# A nanobody interface on an addiction module antidote protein

The surface covered by the starting nanobody was largely helical, a stretch of alanines, leucines and other nonpolar side chains with acidic residues at its edges. It belonged to an addiction module antidote protein from Hyphomicrobiales, and the sequence used may represent one domain of that protein. All structures and outcomes described here came from computational prediction, and none was confirmed by experiment.

Target sequence: MAIETTPWEGTELLTSDEAIQAYLEIAFEDGDTKDIAMALGNIAKAKGMTHVAKEAGITREALYKSLSEKGDPKLSTLLGVMKALGLQLTVTPAHEAA

Starting nanobody: QVQLQESGGGLVQPGGSLRLSCAASGSISRANVMGWYRQTPGNQRELVATIFGGVPIPYADSLKGRFTISRENAENTVYLQMNSLKPEDTAIYYCKYFDFSFSQPDDSYWGQGTQVTVSS

Co-folded model of the target and the binder:
């Protein structure tokens, strides 16, 4: 019934679409594969690893390994996870104003 | 190590407005959450607003329409615009910084607080 909330702690903040988008924008800003993989992993943990894996069409263990510190997910895995999270990749010019 | 400096508090009449600032300095990470809590004597600190990069994080609806958090890109300063202030908004307002990097560091820091008093 009632959701117990701990204000803006770690992965628990990553339950709203606005927070998820902001977090991923920070991770993608540098283009570092490790940061992107772990950011997606943190979001998946907040949304439920089993649920995200199911929506992405892979096993929970495969999802966990792909989105870990040493993971280097294939593009298909990245896109599947993004779709499972209700997200879409878009392209903007590098000098776009905030 | 991060240091936070709040400013902008003071005495204001009911219905008035204040703008709080929190400047962060030191070893600032790119992936951070900054925000505001408030506290009255004898009570726990209450979350007011947080911001992730340049995007506010939604929270309790009762404050959404009166309080707006913002942050400029590349700035280590967050702002809390408080409008339509009521006496029950009287509290010490604390800035909080949370290092939210991708590998789960637990570093968080609090400012010293700035007093907001809403009284006729």
């Amino acid at each position: 019934m009632a959701i117990e909330t701990t204000p803006w702690e770690g992965t628990e903040l990553l339950t709203s679409d606005e927070a998820i988008q902001a977090y991923l924008e920070i991770a993608f800003e540098d283009g570092d594969t490790k940061d992107i993989a772990m950011a997606l992993g943190n979001i998946a943990k907040a949304k439920g690893m089993t649920h995200v894996a199911k929506e992405a069409g892979i096993t929970r263990e495969a999802l966990y390994k792909s989105l870990s510190e040493k993971g280097d997910p294939k593009l298909s895995t990245l896109l599947g996870v993004m779709k499972a999270l209700g997200l879409q990749l878009t392209v903007t010019p590098a000098h776009e104003a905030a | 190590q991060v240091q936070l400096q709040e400013s902008g508090g003071g005495l204001v009449q009911p219905g008035g407005s204040l703008r709080l600032s929190c400047a962060a300095s030191g070893s600032i990470s790119r992936a951070n959450v900054m925000g505001w809590y408030r506290q009255t004597p004898g009570n726990q600190r209450e979350l007011v607003a947080t911001i992730f990069g340049g995007v506010p994080i939604p929270y309790a609806d009762s404050l959404k329409g009166r309080f707006t958090i913002s942050r400029e890109n590349a700035e280590n300063t967050v702002y809390l615009q408080m409008n339509s202030l009521k006496p029950e908004d009287t509290a010490i307002y604390y800035c909080k910084y949370f290092d939210f990097s991708f590998s789960q560091p637990d570093d968080s820091y609090w400012g010293q607080g700035t007093q907001v008093t809403v009284s006729s």

Residues were numbered sequentially along each chain, without an antibody numbering scheme. In the binder's CDR1, Arg30 formed a salt bridge with target Asp30. Phe52 of CDR2 lay against the target helix bearing Ala19, Ala22, Tyr23 and Ile26. In CDR3, Phe98 met target Trp8, while Phe100 and Phe102 both reached target Tyr23. Each trial mutated the binder and was compared with the parent sequence, the best design up to that point.

## The binding loops around target Tyr23

Trial 1 introduced leucine in place of Ala31, isoleucine in place of Phe52 and lysine in place of Pro58, and predicted binding was stronger. Ala31 had only grazed target Ile26, whereas leucine spanned Tyr23, Ile26, Ala27 and Asp35. Ile52 gave up target Ile26, and position 58 in CDR2 made no lasting contact before or after. The pose shifted, with binder Phe102 leaving the Tyr23 helix to lie near target Gly41, Tyr64 and Leu67. Leucine plausibly filled the vacated nonpolar patch, although no mutation was isolated. All three entered the parent sequence.

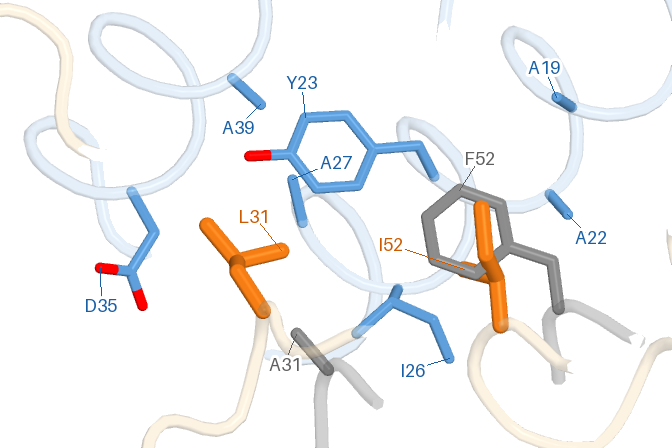
Leucine in place of Ala31 and isoleucine in place of Phe52 beside target Ala22, Tyr23 and Ile26, with old side chains gray, new ones orange and target residues blue. Throughout, dashed lines are the polar contacts of just the one model drawn; the text goes by what most predictions agree on, which may be fewer bonds.

Trial 2 combined glycine in place of Arg30, tyrosine in place of Ile57 and tryptophan in place of Phe102. The variant was far inferior by the score and could not be placed reliably on the target. Glycine could not preserve the arginine's salt bridges to target Asp30 and Asp35, and the larger rings may have crowded target Ala19 and the site around Gly41.

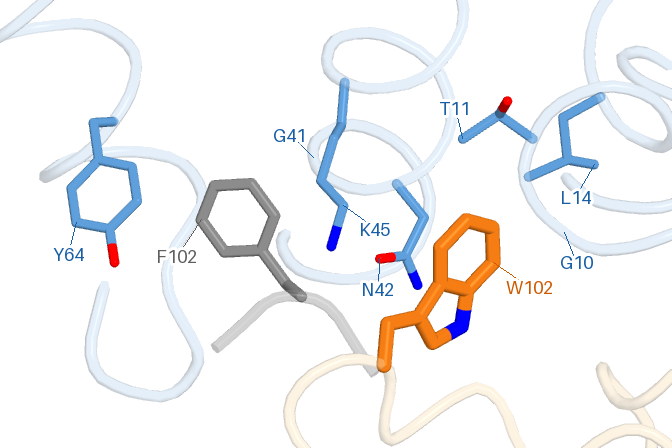
Tryptophan in place of Phe102, overlaid on the earlier pose near target Gly41, Asn42 and Tyr64.

With asparagine in place of Leu31, aspartate in place of Gly53 and leucine in place of Phe100, trial 3 greatly underperformed in silico. No dependable pose emerged. The first two mutations put polar groups where the parent met target Ile26, a possible desolvation cost, while the third removed a ring from beside target Leu13 and Leu14.

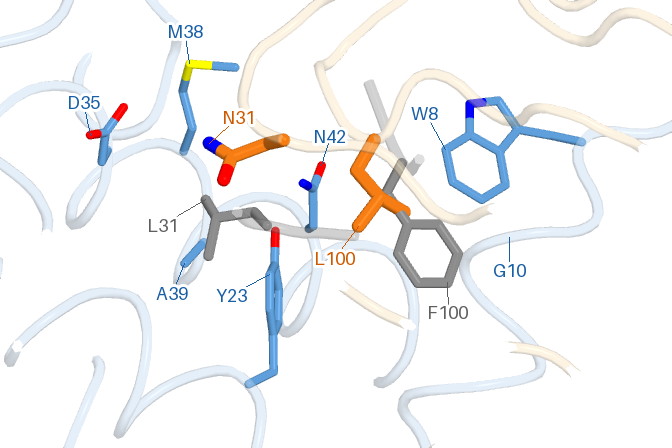
Leucine in place of Phe100 and asparagine in place of Leu31, with target Gly10, Tyr23 and Asp35.

Trial 4 placed tyrosine at both Gly53 and Phe100, with histidine in place of Lys58, and the modelled interaction got weaker. Tyr53 rested on target Ile26, but neighbouring Ile52 lost target Ala19 and Ala22. Tyr100 hydrogen-bonded to the backbone of target Gly10 while giving up Leu13 and Tyr23, and His58 stayed clear of the target. The new polar bond apparently did not repay the lost packing.

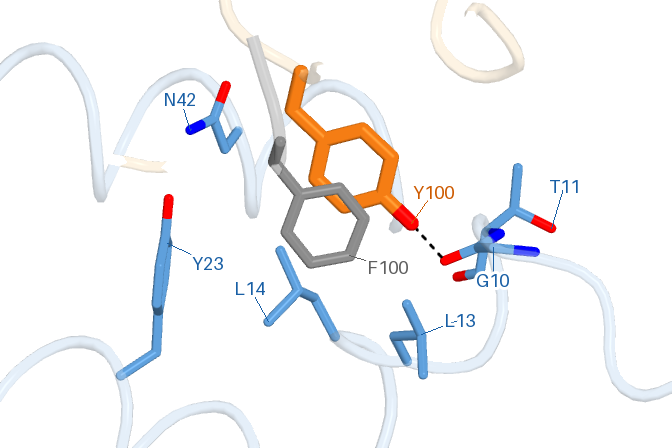
Tyrosine in place of Phe100 among target Gly10, Leu13, Leu14 and Asn42.

## The CDR3 rings and the CDR2 face

Leucine in place of Phe100 and tyrosine in place of Phe102 left predicted binding essentially unchanged in trial 5, and the parent was kept. In a shifted pose, Leu100 retained only target Gly10 and Tyr23, while Tyr102 gained Met38 and lost Met49 and Tyr64. Leucine could thus be tolerated at position 100, which suggested that the polar mutations had contributed to the outcome of trial 3.

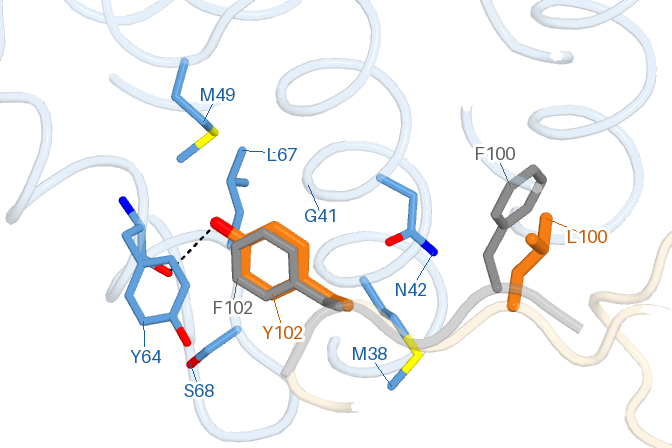
Tyrosine in place of Phe102 and leucine in place of Phe100, with target Met38, Gly41, Leu67 and Ser68.

Trial 6 tested phenylalanine in place of Ile52, asparagine in place of Gly54 and glutamate in place of Asp107, a combination expected to hurt. The restored ring traded target Ala19 for Ile26, and the pose moved. Binder Leu31 lost target Asp35, and Phe102 lost target Gly41 and Tyr64. Positions 54 and 107 had no stable contacts, so bulk at position 52 was a plausible but unproven cause.

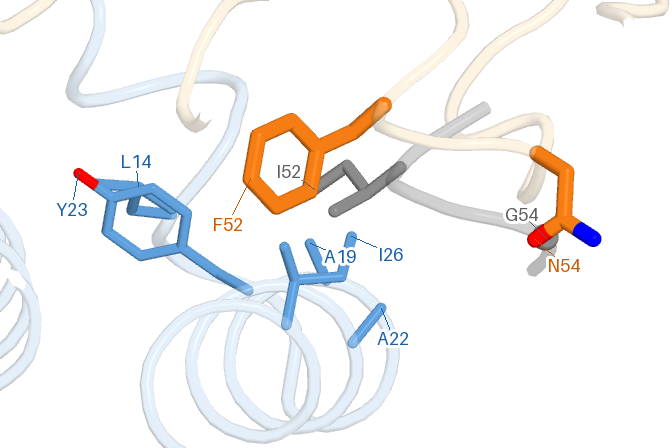
Phenylalanine in place of Ile52 and asparagine in place of Gly54 near target Ala22, Tyr23 and Ile26.

Predicted binding was much weaker in trial 7, which carried tyrosine in place of Ile52 and histidine in place of Lys96. The model found no convincing arrangement. Tyrosine may have been too large beside target Ala19 and Ala22, and a mostly neutral histidine would poorly replace the salt bridge from Lys96, in CDR3, to target Glu9.

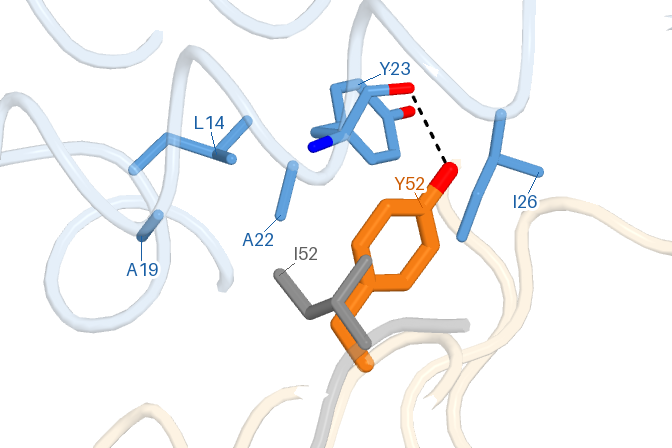
Tyrosine in place of Ile52 beside target Ala19, Ala22 and Tyr23.

Trial 8, with methionine in place of Leu31 and tyrosine in place of Phe100, underperformed in silico. Methionine preserved the leucine's contacts, and binder Asp106 gained a salt bridge to target Lys45. Tyr100 reached target Trp8 but lost Gly10, Leu13 and Tyr23. Together with trial 4, this hinted that a hydroxyl sat poorly in this largely nonpolar site.

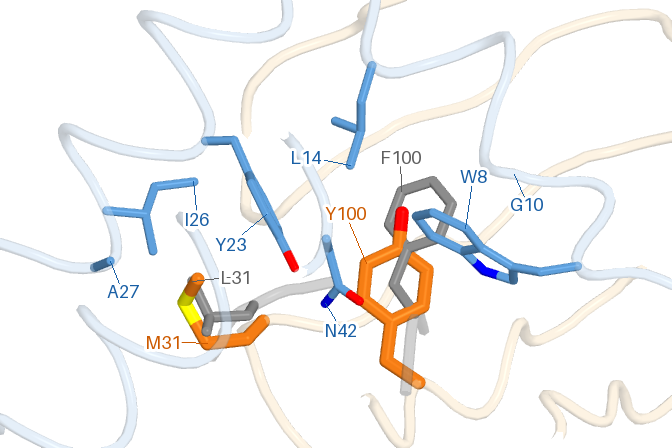
Tyrosine in place of Phe100 and methionine in place of Leu31, with target Trp8, Leu14, Tyr23 and Ile26.

Trial 9 made a single mutation, tyrosine in place of Phe102, and the result was level with the parent by the score. The ring kept its contacts with target Gly41, Met49, Tyr64, Leu67 and Ser68, although the backbone hydrogen bond to Asn42 disappeared. The mutation was not retained.

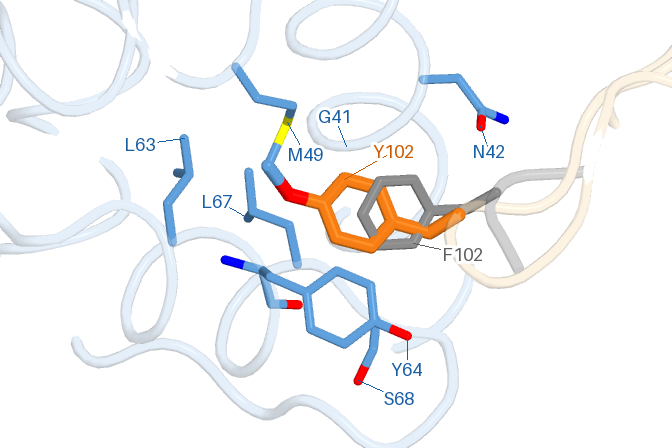
Tyrosine in place of Phe102 among target Gly41, Met49, Tyr64 and Leu67.

## The surfaces facing target Leu13 and Ile26

The modelled interaction got weaker in trial 10, which used valine in place of Leu31, alanine in place of Thr50 and proline in place of Ile52. The pose was uncertain. Valine may have been too short to reach from target Tyr23 to Asp35, and proline could have distorted CDR2. Thr50 had only brushed target Leu13.

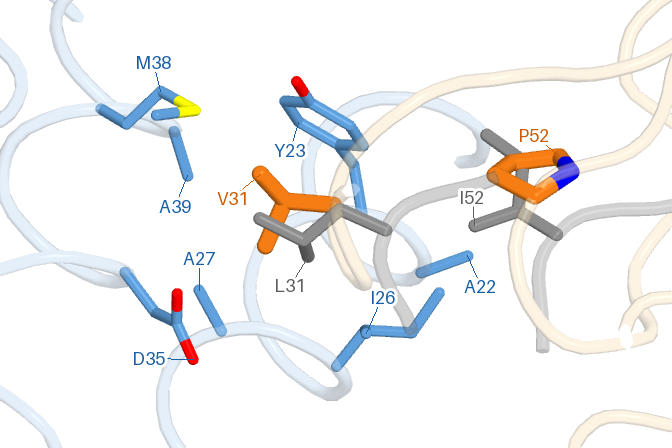
Valine in place of Leu31 and proline in place of Ile52 near target Ala22, Tyr23 and Ile26.

Trial 11 brought phenylalanine in place of both Leu31 and Lys58, and tryptophan in place of Thr50, with no appreciable effect on predicted binding. Phe31 extended to target Met38 and Trp50 settled against Leu13, while Phe58 stayed away from the target. Losses elsewhere may have offset these gains, as binder Ile52, Phe100 and Phe102 withdrew from target Tyr23, Asn42 and Gly41, respectively. The parent was kept.

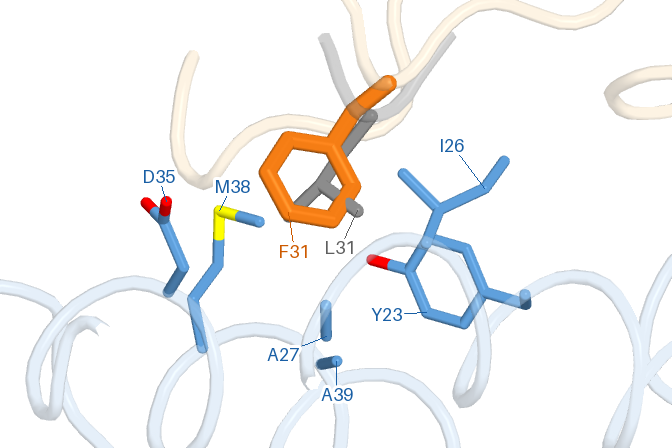
Phenylalanine in place of Leu31 beside target Tyr23, Ile26, Ala27 and Met38.

In trial 12, lysine in place of Ile52 and asparagine in place of Phe100 were expected to hurt severely. No trustworthy complex was obtained. Both mutations put water-loving groups on nonpolar surfaces, at target Ala19 and Ala22 and at Leu13 and Leu14, where burial would probably be costly.

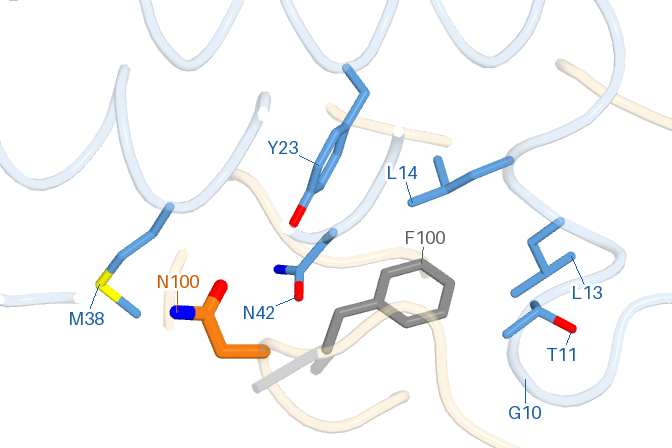
Asparagine in place of Phe100, overlaid on the earlier pose near target Gly10, Leu13 and Leu14.

## The base and tip of CDR3

Trial 13 changed only Phe98, to isoleucine, and outperformed the parent in silico by a wide margin. The ring had lain against target Gly10 and Leu13, whereas isoleucine merely skimmed Glu9 and Leu13. Binder Phe100 now reached target Trp8 and Glu9 while leaving Tyr23, and Thr50 closed on target Leu13. The smaller side chain probably gave its neighbours room to seat themselves. Ile98 joined the parent sequence.

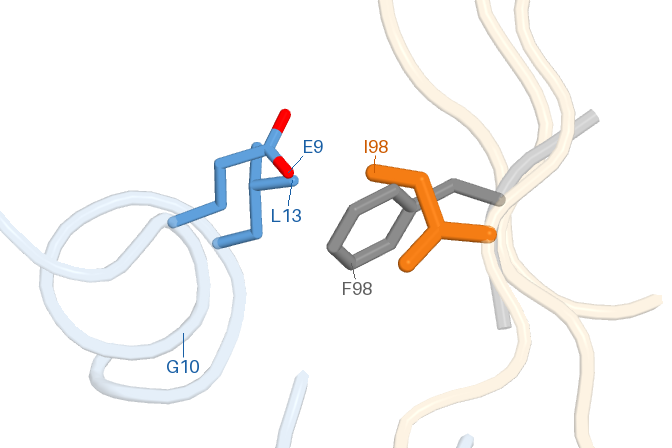
Isoleucine in place of Phe98 beside target Glu9, Gly10 and Leu13.

Glutamate in place of Lys96 and tryptophan in place of Phe102 made trial 14 far inferior by the score. Tryptophan kept most of the old ring's contacts, though not target Lys45 or the hydrogen bond to Asn42. Glu96 lost the salt bridge to target Glu9, and binder Phe100 and Asp106 both detached from target Trp8. Repulsion between the glutamates was a likely contributor, but the mutations were not separated.

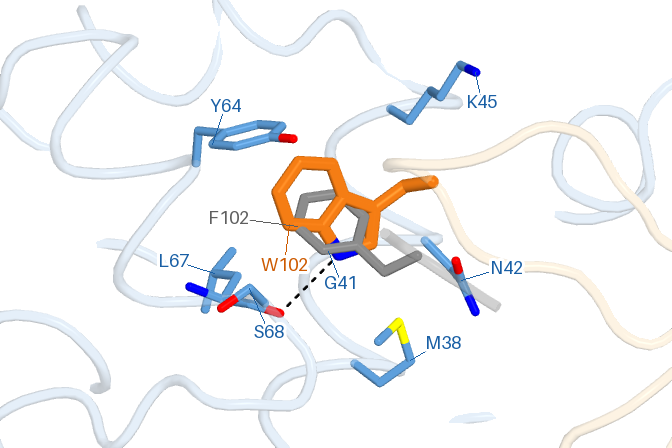
Tryptophan in place of Phe102 among target Gly41, Asn42, Tyr64 and Leu67.

Predicted binding was weaker in trial 15, with aspartate in place of Phe102. The ring had filled a site lined by target Gly41, Lys45, Met49, Tyr64 and Leu67, but aspartate made only glancing contact with Trp8, Met38 and Asn42. A short, charged side chain seemed unable to replace that buried surface.

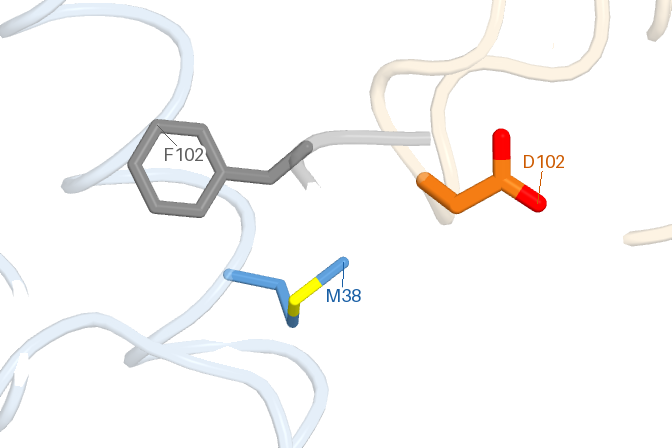
Aspartate in place of Phe102 near target Met38, with the old binder overlaid on the new pose.

Trial 16 returned to tyrosine in place of Phe102, now alongside Ile98, and the modelled interaction got weaker. Tyrosine formed hydrogen bonds with target Lys45 and the Leu67 backbone but lost Asn42 and Met49. Since the same mutation had been neutral in trial 9, the reseated loop may have left less room for a hydroxyl.

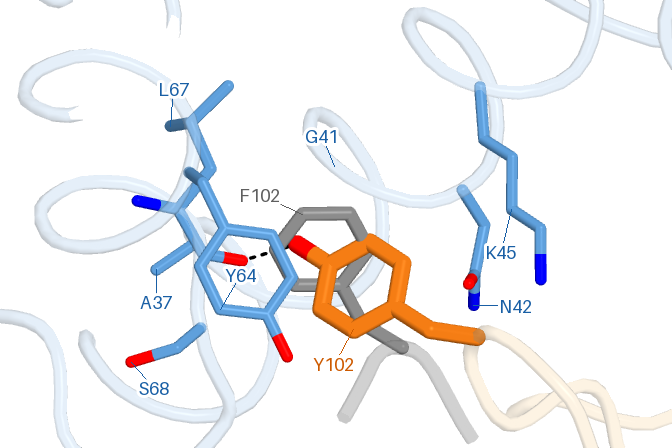
Tyrosine in place of Phe102 near target Gly41, Lys45, Tyr64 and Leu67.

## CDR2 and the middle of CDR3

Trial 17 paired phenylalanine in place of Ile52 with glycine in place of Phe100 and underperformed badly in silico. The binder's position could not be established. Glycine removed a side chain that had linked target Trp8, Leu14 and Asn42, and probably loosened the loop, while Phe52 restored bulk beside target Ala22.

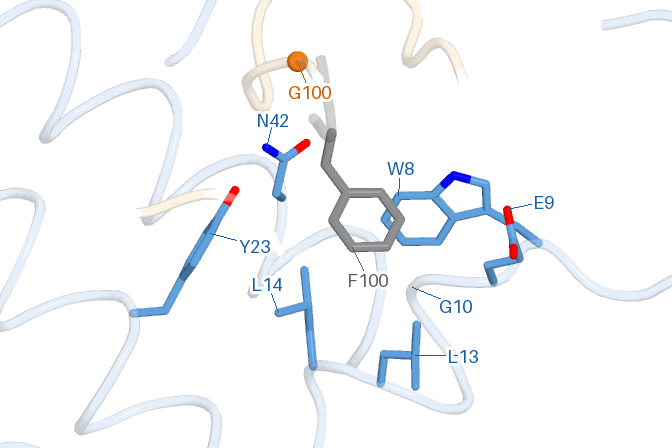
Glycine in place of Phe100, overlaid on the earlier pose near target Trp8, Leu14 and Asn42.

Valine in place of Ile52 and arginine in place of Ser101 were expected to help in trial 18. Valine kept target Ala22 and Tyr23 but released Ala19, and arginine, like the serine before it, only brushed target Met38 and Asn42. Elsewhere, binder Arg30 gained target Ile26, and Gln104 hydrogen-bonded to target Glu69. The mutated residues' own contacts did not explain the gain. Both mutations were kept.

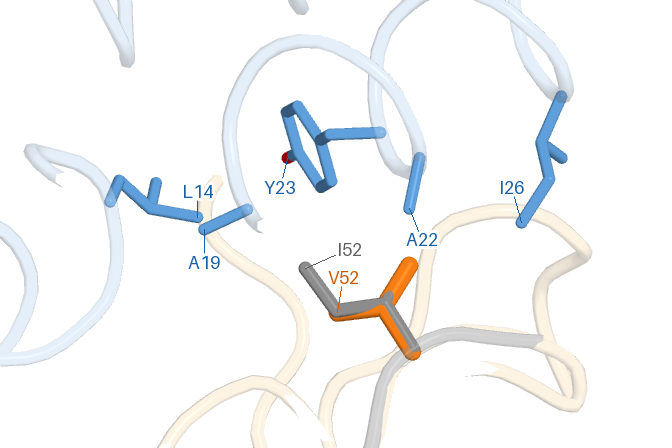
Valine in place of Ile52 beside target Ala19, Ala22 and Tyr23.

## Requirements of the target surface

The design from trial 18 was the best overall, far superior to the start by the score and with a confidently predicted interface. It carried Leu31, Val52, Lys58, Ile98 and Arg101.

Final nanobody: QVQLQESGGGLVQPGGSLRLSCAASGSISRLNVMGWYRQTPGNQRELVATIVGGVPIKYADSLKGRFTISRENAENTVYLQMNSLKPEDTAIYYCKYIDFRFSQPDDSYWGQGTQVTVSS

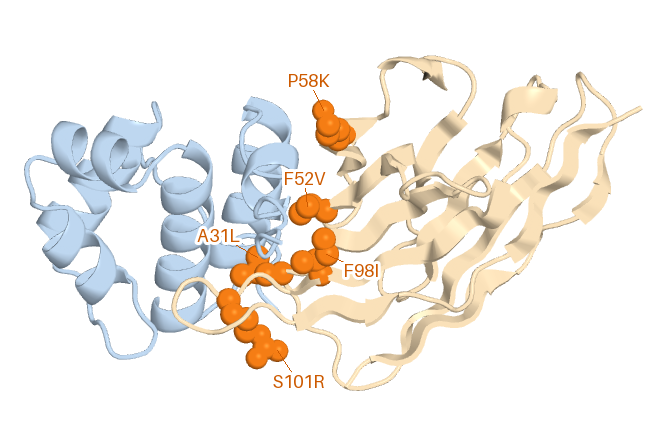
The final complex, with the target pale blue, the binder pale orange and the side chains that differ from the start shown as orange spheres.

The predictions favored a nonpolar core of carefully sized side chains. Single mutations gave the firmest evidence: isoleucine over phenylalanine at binder position 98, and phenylalanine at 102 for the site around target Gly41, Met49, Tyr64 and Leu67. Combined mutations pointed to phenylalanine at 100, between target Trp8, Leu14 and Asn42, although leucine was tolerated once. They also suggested leucine or a similarly substantial nonpolar residue at 31, against target Tyr23 and Ile26, and compact valine or isoleucine at 52, against target Ala22.

Around this core, the favored designs kept positive charges facing acidic target residues, with Arg30 at Asp30 and Asp35, and Lys96 at Glu9. The predictions argued against aspartate or tyrosine at 102 in the Ile98 background. Less certainly, they advised avoiding polar residues at 31, 52 and 100, glycine at 100, aromatic bulk at 52, tryptophan at 102 and loss of either positive charge.